Student: The target is an anti-anti-sigma regulatory factor from Micromonosporaceae.

Target sequence: MPQTSDRQPSLVDIERGDDGTLVVVPHGTVGAEHAGPLRRILVQAFRRERPSLVILDLADVAAVDPINLGTLIAAGEIAADQRVPIYYDNPPPILAGQLAAAGIPHQHVRTTDS

Starting nanobody, numbered sequentially: QVQLVESGGGLVQPGGSLRLSCAASGFTFKDYRMNWYRQVPGQGLEWVTSINVEGKANYADSVKGRFTVSRDNPKSTVSLQMNSLKPEDTGVYYCMARKPLHPLDDHWGQGTQVTVSS

A model of the two together, with the target as the first chain:
């Protein structure tokens, strides 16, 4: 028999604020198993929920494969088209460089400075 | 004042175990996602694990199956059980607290040294 599924880790978590803020939290090495959930969450957000602010919280991200990097970049393009503010928070240094190289404006990439 | 204090680090032989603890004060602990990071010598800061407000844990691939994070909300404590330790687990382990919806509002401990060596 399979183990209980109510304690399975979520590959991508969602946090929703009463003010229309949506925070999307991918975890770990963002690869093939994340691609469906991440895309589904972002598509649902931009097509149905119409949030007032989207934050991609990248603090728990170890690395991102090319497909999921493309999804993160596409989210920025869709947000711009819909005039929804979007931020990429706390990316590890390599991911921050990948976002910059893909043309994500530096003011959309935020970090906690000490 | 917000304070996170890690403890439980030390010197251990490969294959051994350690349990780290992080005692929190100055904020509503149950409302925060708790995280462990490590600083490996000669390397940058590396995410190890997180446990959200509902108690759901996520782990870096390098520690899955060996490390277990848990939280005790009444005691305002997050713990990291580290089994089957390897030399590459050597580093300073930091506890970090982050409130949901506020990814830039983090609080860090001072760290505790873990050394895995013969």

Tutor: All structures and binding changes here are computed, not measured.

Student: What does R98F do in the binder's CDR3?

Tutor: It brings a large predicted loss. R98 forms a salt bridge with target D57, and with phenylalanine the binder has no reliable pose. Removing the positive charge beside that aspartate is a likely cause.

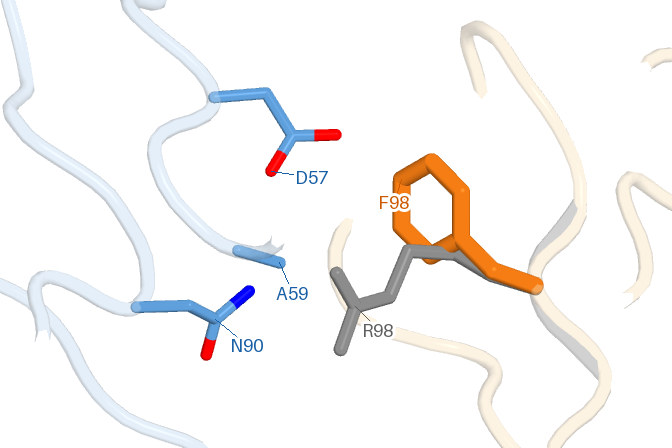
R98F on the reference pose near target D57, with the old side chain gray, the new orange and target residues blue. These views use one predicted model apiece and draw its polar contacts as dashes; the discussion ignores those that don't recur across predictions.

Student: And P103Q, in the same loop?

Tutor: The score is essentially unchanged, so the reference stays. Both residues lie against target I55, D57 and D89 and make a backbone hydrogen bond to N90. Glutamine adds a hydrogen bond to D89, without evident benefit.

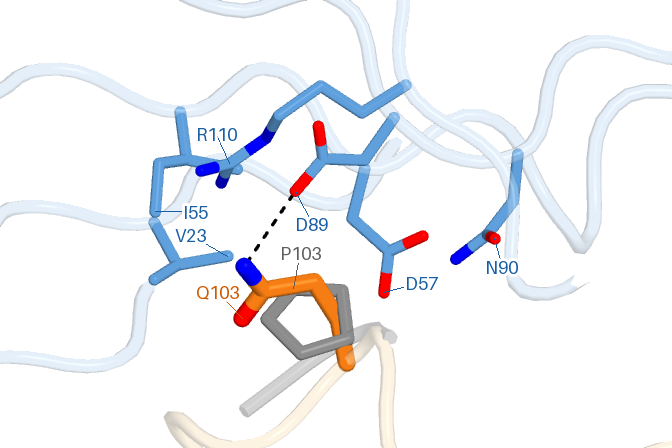
P103Q among target I55, D57, D89 and N90.

Student: What about its neighbor, with L104Y?

Tutor: The modelled interface deteriorates sharply. Leucine rests against target D89, R110 and T111, whereas the tyrosine variant has no dependable placement. The ring may be too bulky.

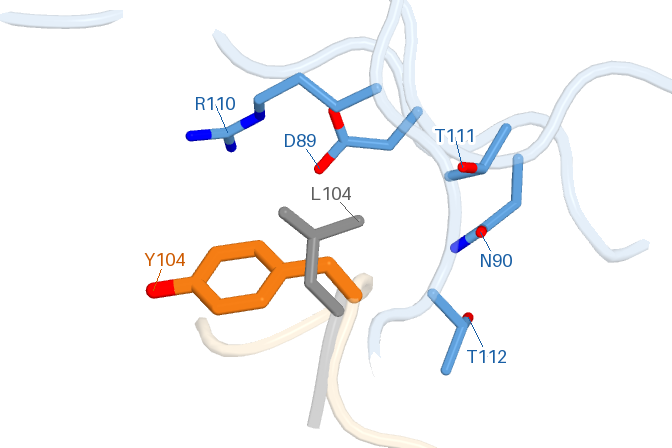
L104Y beside target D89, R110 and T111.

Student: How does S50K fare in CDR2?

Tutor: It is expected to hurt badly. S50 hydrogen-bonds to target D60. Lysine could in principle pair with that aspartate, yet no convincing complex emerges, perhaps for lack of room.

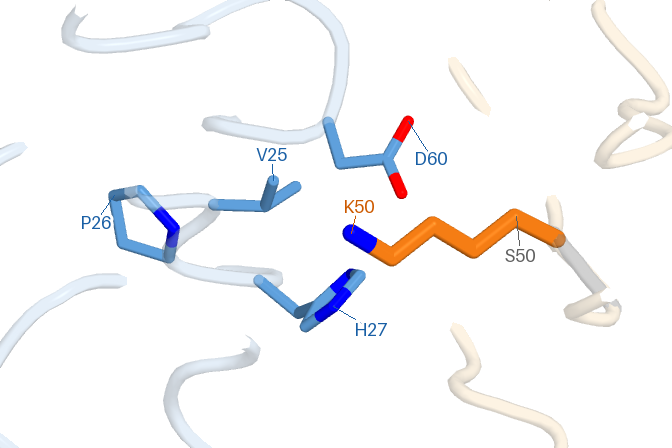
S50K on the reference pose near target H27 and D60.

Student: And the opposite charge, S50D?

Tutor: That is also far inferior by the score, with no trustworthy pose. Aspartate would put a negative charge beside target D60. Together, these variants suggest the position needs a small, neutral hydrogen-bond donor.

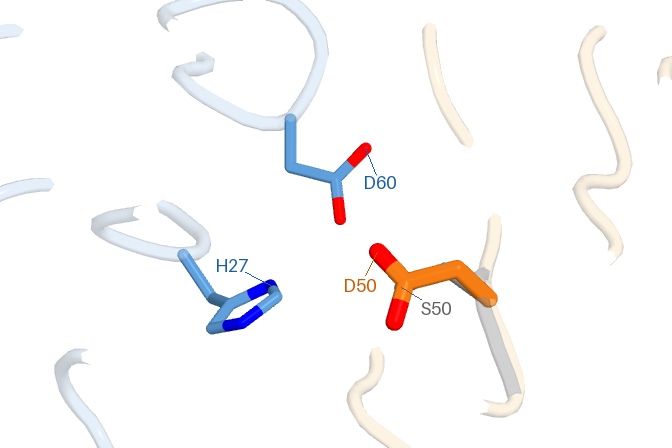
S50D on the reference pose near target H27 and D60.

Student: What happens with a smaller residue at 104, L104A?

Tutor: A large loss is predicted, and the placement is again uncertain. Alanine probably cannot fill the space leucine occupies against target D89, R110 and T111.

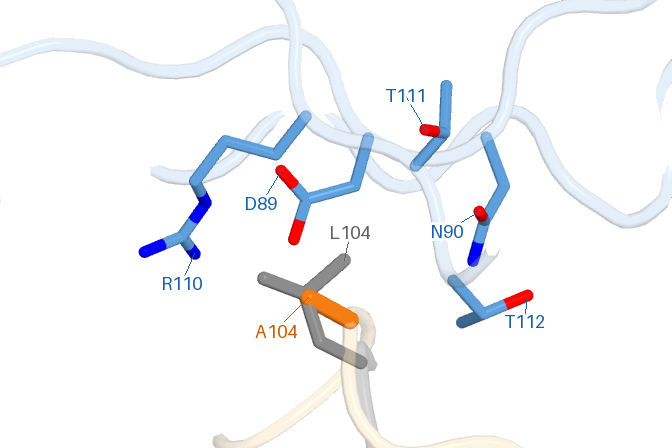
L104A beside target D89, R110 and T111.

Student: What about D106E, further along CDR3?

Tutor: The modelled interface improves, and this variant becomes the reference. Glutamate keeps aspartate's contact with target T112 and adds a hydrogen bond to N90. Its extra methylene plausibly gives the same charge a more useful reach.

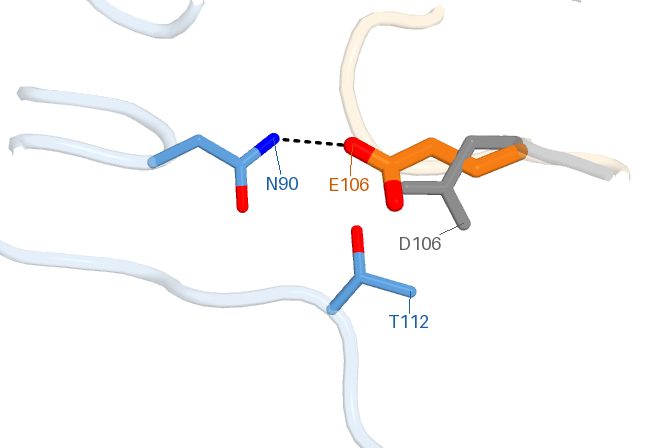
D106E with target N90 and T112.

Student: How does N58Y, in CDR2, compare with that?

Tutor: It gives a predicted gain and is carried forward with E106. Asparagine contacts target H27, including through a hydrogen bond. Tyrosine gives up that bond but lies against both H27 and D13, and hydrogen-bonds to D13 and the backbone of S10. Binder N52 also gains a hydrogen bond to target D13, while binder K56 loses its salt bridge there. The broader coverage seems to outweigh these losses.

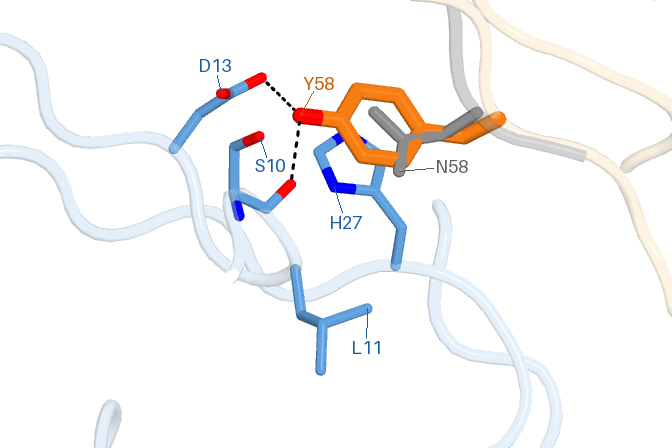
N58Y among target S10, L11, D13 and H27.

Student: What if that tyrosine becomes isoleucine, Y58I?

Tutor: This is expected to hurt. Isoleucine touches only target H27, and both tyrosine's hydrogen bonds and binder N52's bond to target D13 disappear. Binder R33 trades target E15 and V25 for a salt bridge with D60, while binder R98 picks up E15. Hydrophobic contact alone appears insufficient here.

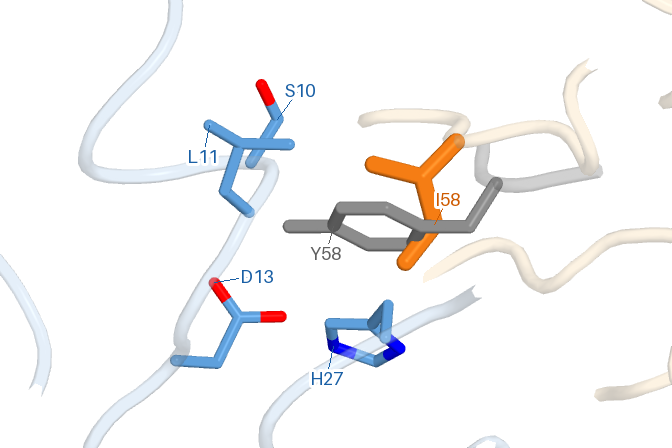
Y58I among target S10, L11, D13 and H27.

Student: Back in CDR3, what does P103L do?

Tutor: The variant is far inferior by the score. Proline sits against target I55, D57 and D89, but leucine leaves the docking unresolved. Since glutamine is tolerated, size alone is an unlikely explanation; a branched, nonpolar side chain may fit poorly between the aspartates.

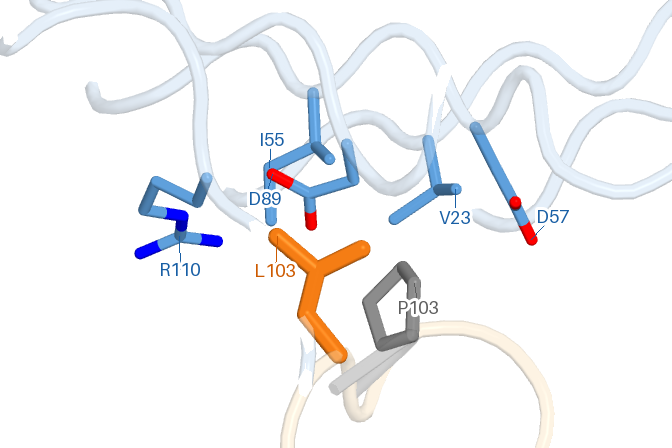
P103L on the reference pose near target I55, D57 and D89.

Student: And the loop's other proline, with P100G?

Tutor: The predicted loss is large, with no credible pose. P100 only grazes target E15, so that contact hardly explains it. Glycine may make the loop too flexible.

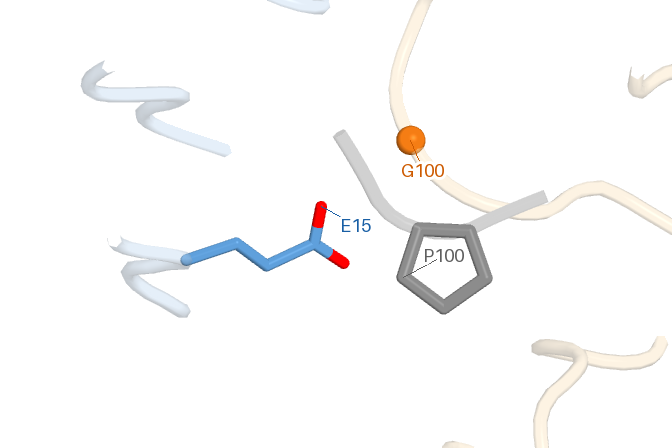
P100G on the reference pose near target E15.

Student: What about glycine at 104, L104G?

Tutor: The modelled interface deteriorates greatly. Leucine's packing against target D89, R110 and T111 dwindles to a faint touch on D89. Binder P103 also loses target D57, although binder P100 settles against E15. Leucine seems to support its neighbor's fit as well.

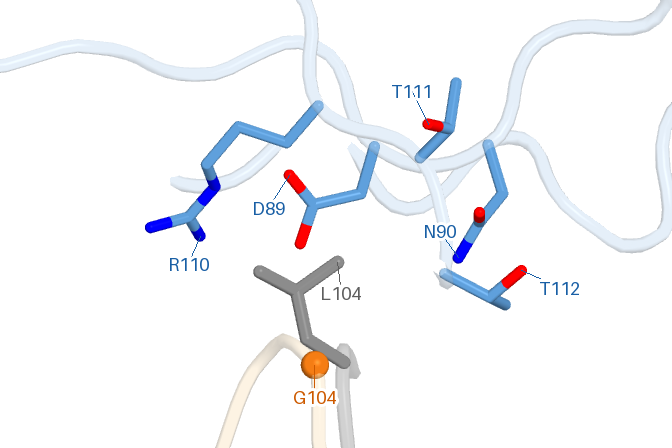
L104G beside target D89, R110 and T111.

Student: How does N52K turn out in CDR2?

Tutor: It is expected to hurt severely. Asparagine hydrogen-bonds to target D13, whereas lysine forms a salt bridge with D57 in a shifted pose. Binder R33 loses target E15 and V25, and framework Y37 loses its hydrogen bond to target D60. The new charge pair apparently cannot repay that disruption.

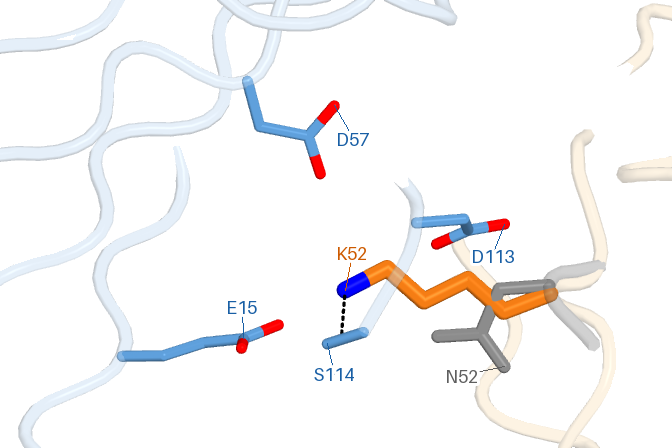
N52K near target E15 and D57, with the old binder laid onto the new pose.

Student: And a small polar residue at 58, Y58T?

Tutor: It is inferior by the score. Threonine touches target S10 and H27 and hydrogen-bonds to H27, but gives up tyrosine's bonds to S10 and D13. Binder R98 gains a salt bridge with target E15, to no net advantage. Like asparagine and isoleucine, threonine misses target D13, which suggests that tyrosine's reach matters.

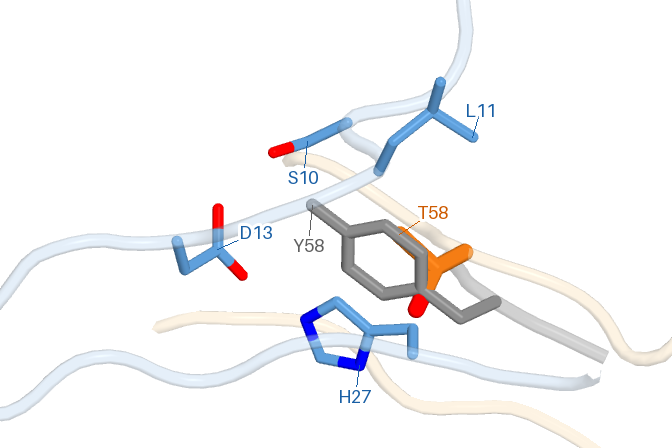
Y58T among target S10, L11, D13 and H27.

Student: What does L104Y do now that the reference carries Y58 and E106?

Tutor: Once more, a large predicted loss. Tyrosine merely brushes target T112 in place of leucine's contacts with D89, R110 and T111, though binder P100 packs against E15. With both smaller and larger residues faring poorly, leucine's size and shape appear to matter.

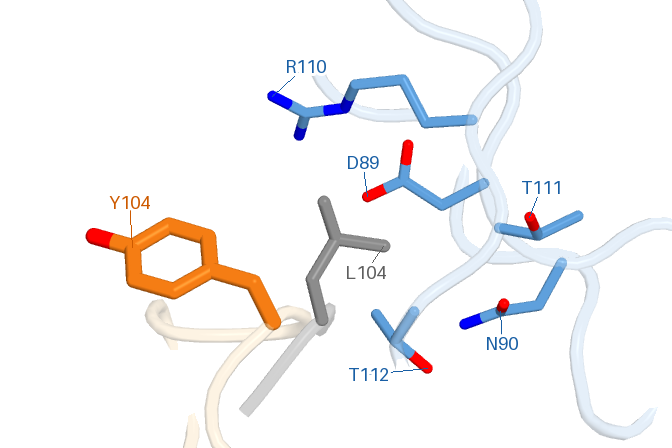
L104Y with target D89, R110, T111 and T112.

Student: And tryptophan in CDR3, R98W?

Tutor: The modelled interface deteriorates markedly, and no pose is reliable. Like phenylalanine, tryptophan cannot replace arginine's salt bridge to target D57, so aromatic bulk seems a poor substitute for charge.

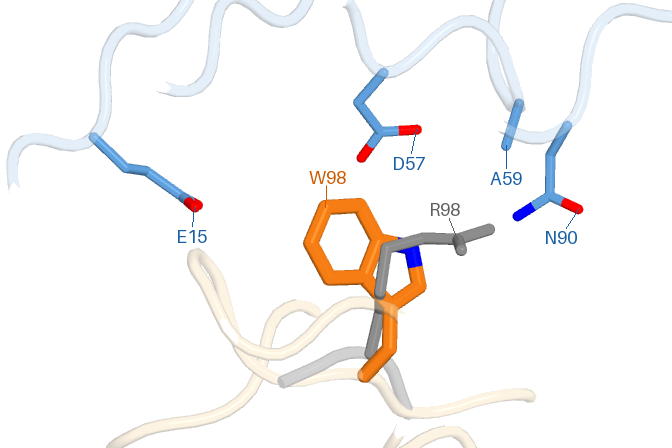
R98W on the reference pose near target E15 and D57.

Student: What about P100T?

Tutor: It is expected to help, and joins Y58 and E106 in the reference. Threonine packs against target E15, which proline scarcely reaches, although binder E106 loses its hydrogen bond to target N90. A branched side chain may improve the contact while restraining the loop more than glycine does.

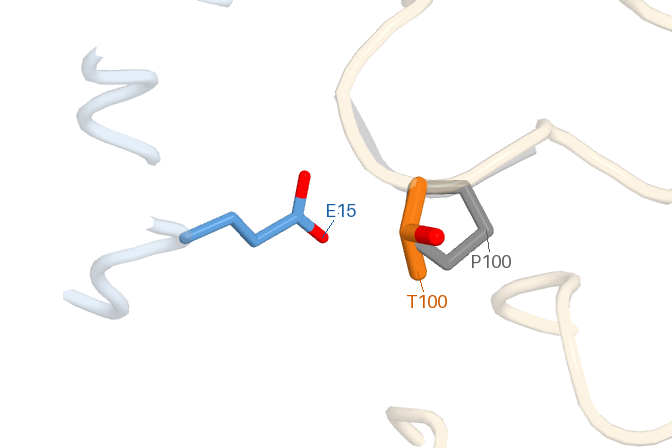
P100T beside target E15.

Student: And V53T, in CDR2?

Tutor: That gives a predicted loss. Valine has no stable target contact, and threonine only skims target E15. Binder N52 gains packing against target D13, but binder R33's salt bridge and L101's backbone hydrogen bond to target E15 both vanish. The cost seems indirect, arising from disturbed contacts around E15.

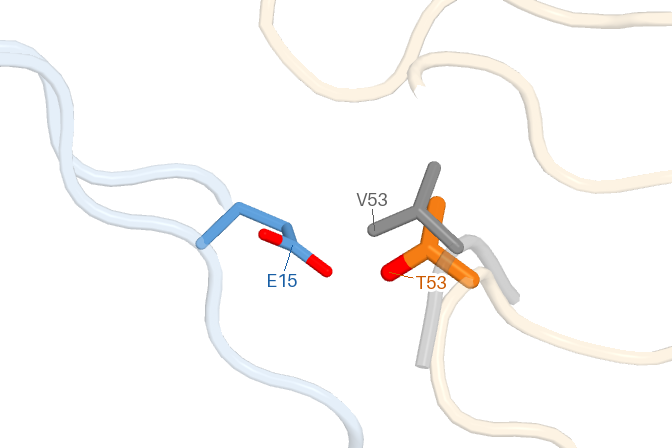
V53T beside target E15.

Student: Which design comes out best overall?

Tutor: The one combining N58Y, P100T and D106E. It is far superior to the start by the score, and its interface is predicted with confidence.

Its sequence is: QVQLVESGGGLVQPGGSLRLSCAASGFTFKDYRMNWYRQVPGQGLEWVTSINVEGKAYYADSVKGRFTVSRDNPKSTVSLQMNSLKPEDTGVYYCMARKTLHPLDEHWGQGTQVTVSS

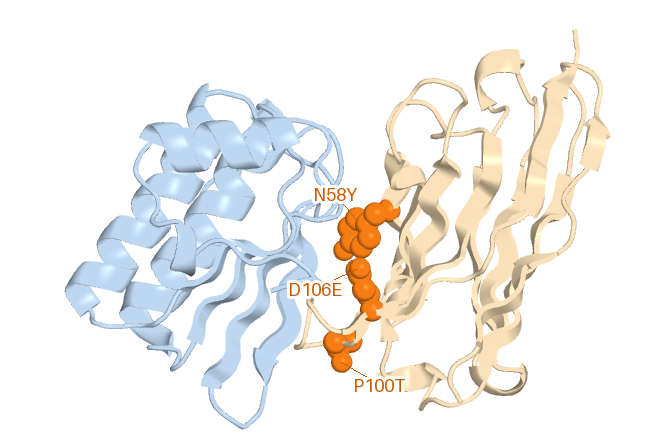
The final complex, with the target pale blue, the binder pale orange and the mutated side chains as orange spheres.

Student: So what does this target want from a binder?

Tutor: The predictions favor well-placed positive charges and hydrogen-bond donors facing its acidic surface. Binder R33 pairs with target E15 and D57. Arginine is also favored over aromatics at binder 98, although its salt bridge to target D57 is not evident in the final model. Binder Y37, W47 and a small, neutral S50 all hydrogen-bond to target D60.

In CDR2, they favor N52 bonding to target D13, valine over threonine at 53, and tyrosine at 58, whose ring finally lies against target L11, D13 and H27.

In CDR3, they favor close fit: T100 against target E15, L101 along target E15 to G17, proline or glutamine at 103 against target I55, D57 and D89, leucine at 104 against target D89, R110 and T111, and E106 bonding to target T112.

They argue against glycine at binder 100, leucine at 103, a smaller or aromatic residue at 104, and either charge at 50. Even on this acidic surface, adding lysine at 50 or 52 is expected to hurt, so a charge's placement appears to matter as much as its sign.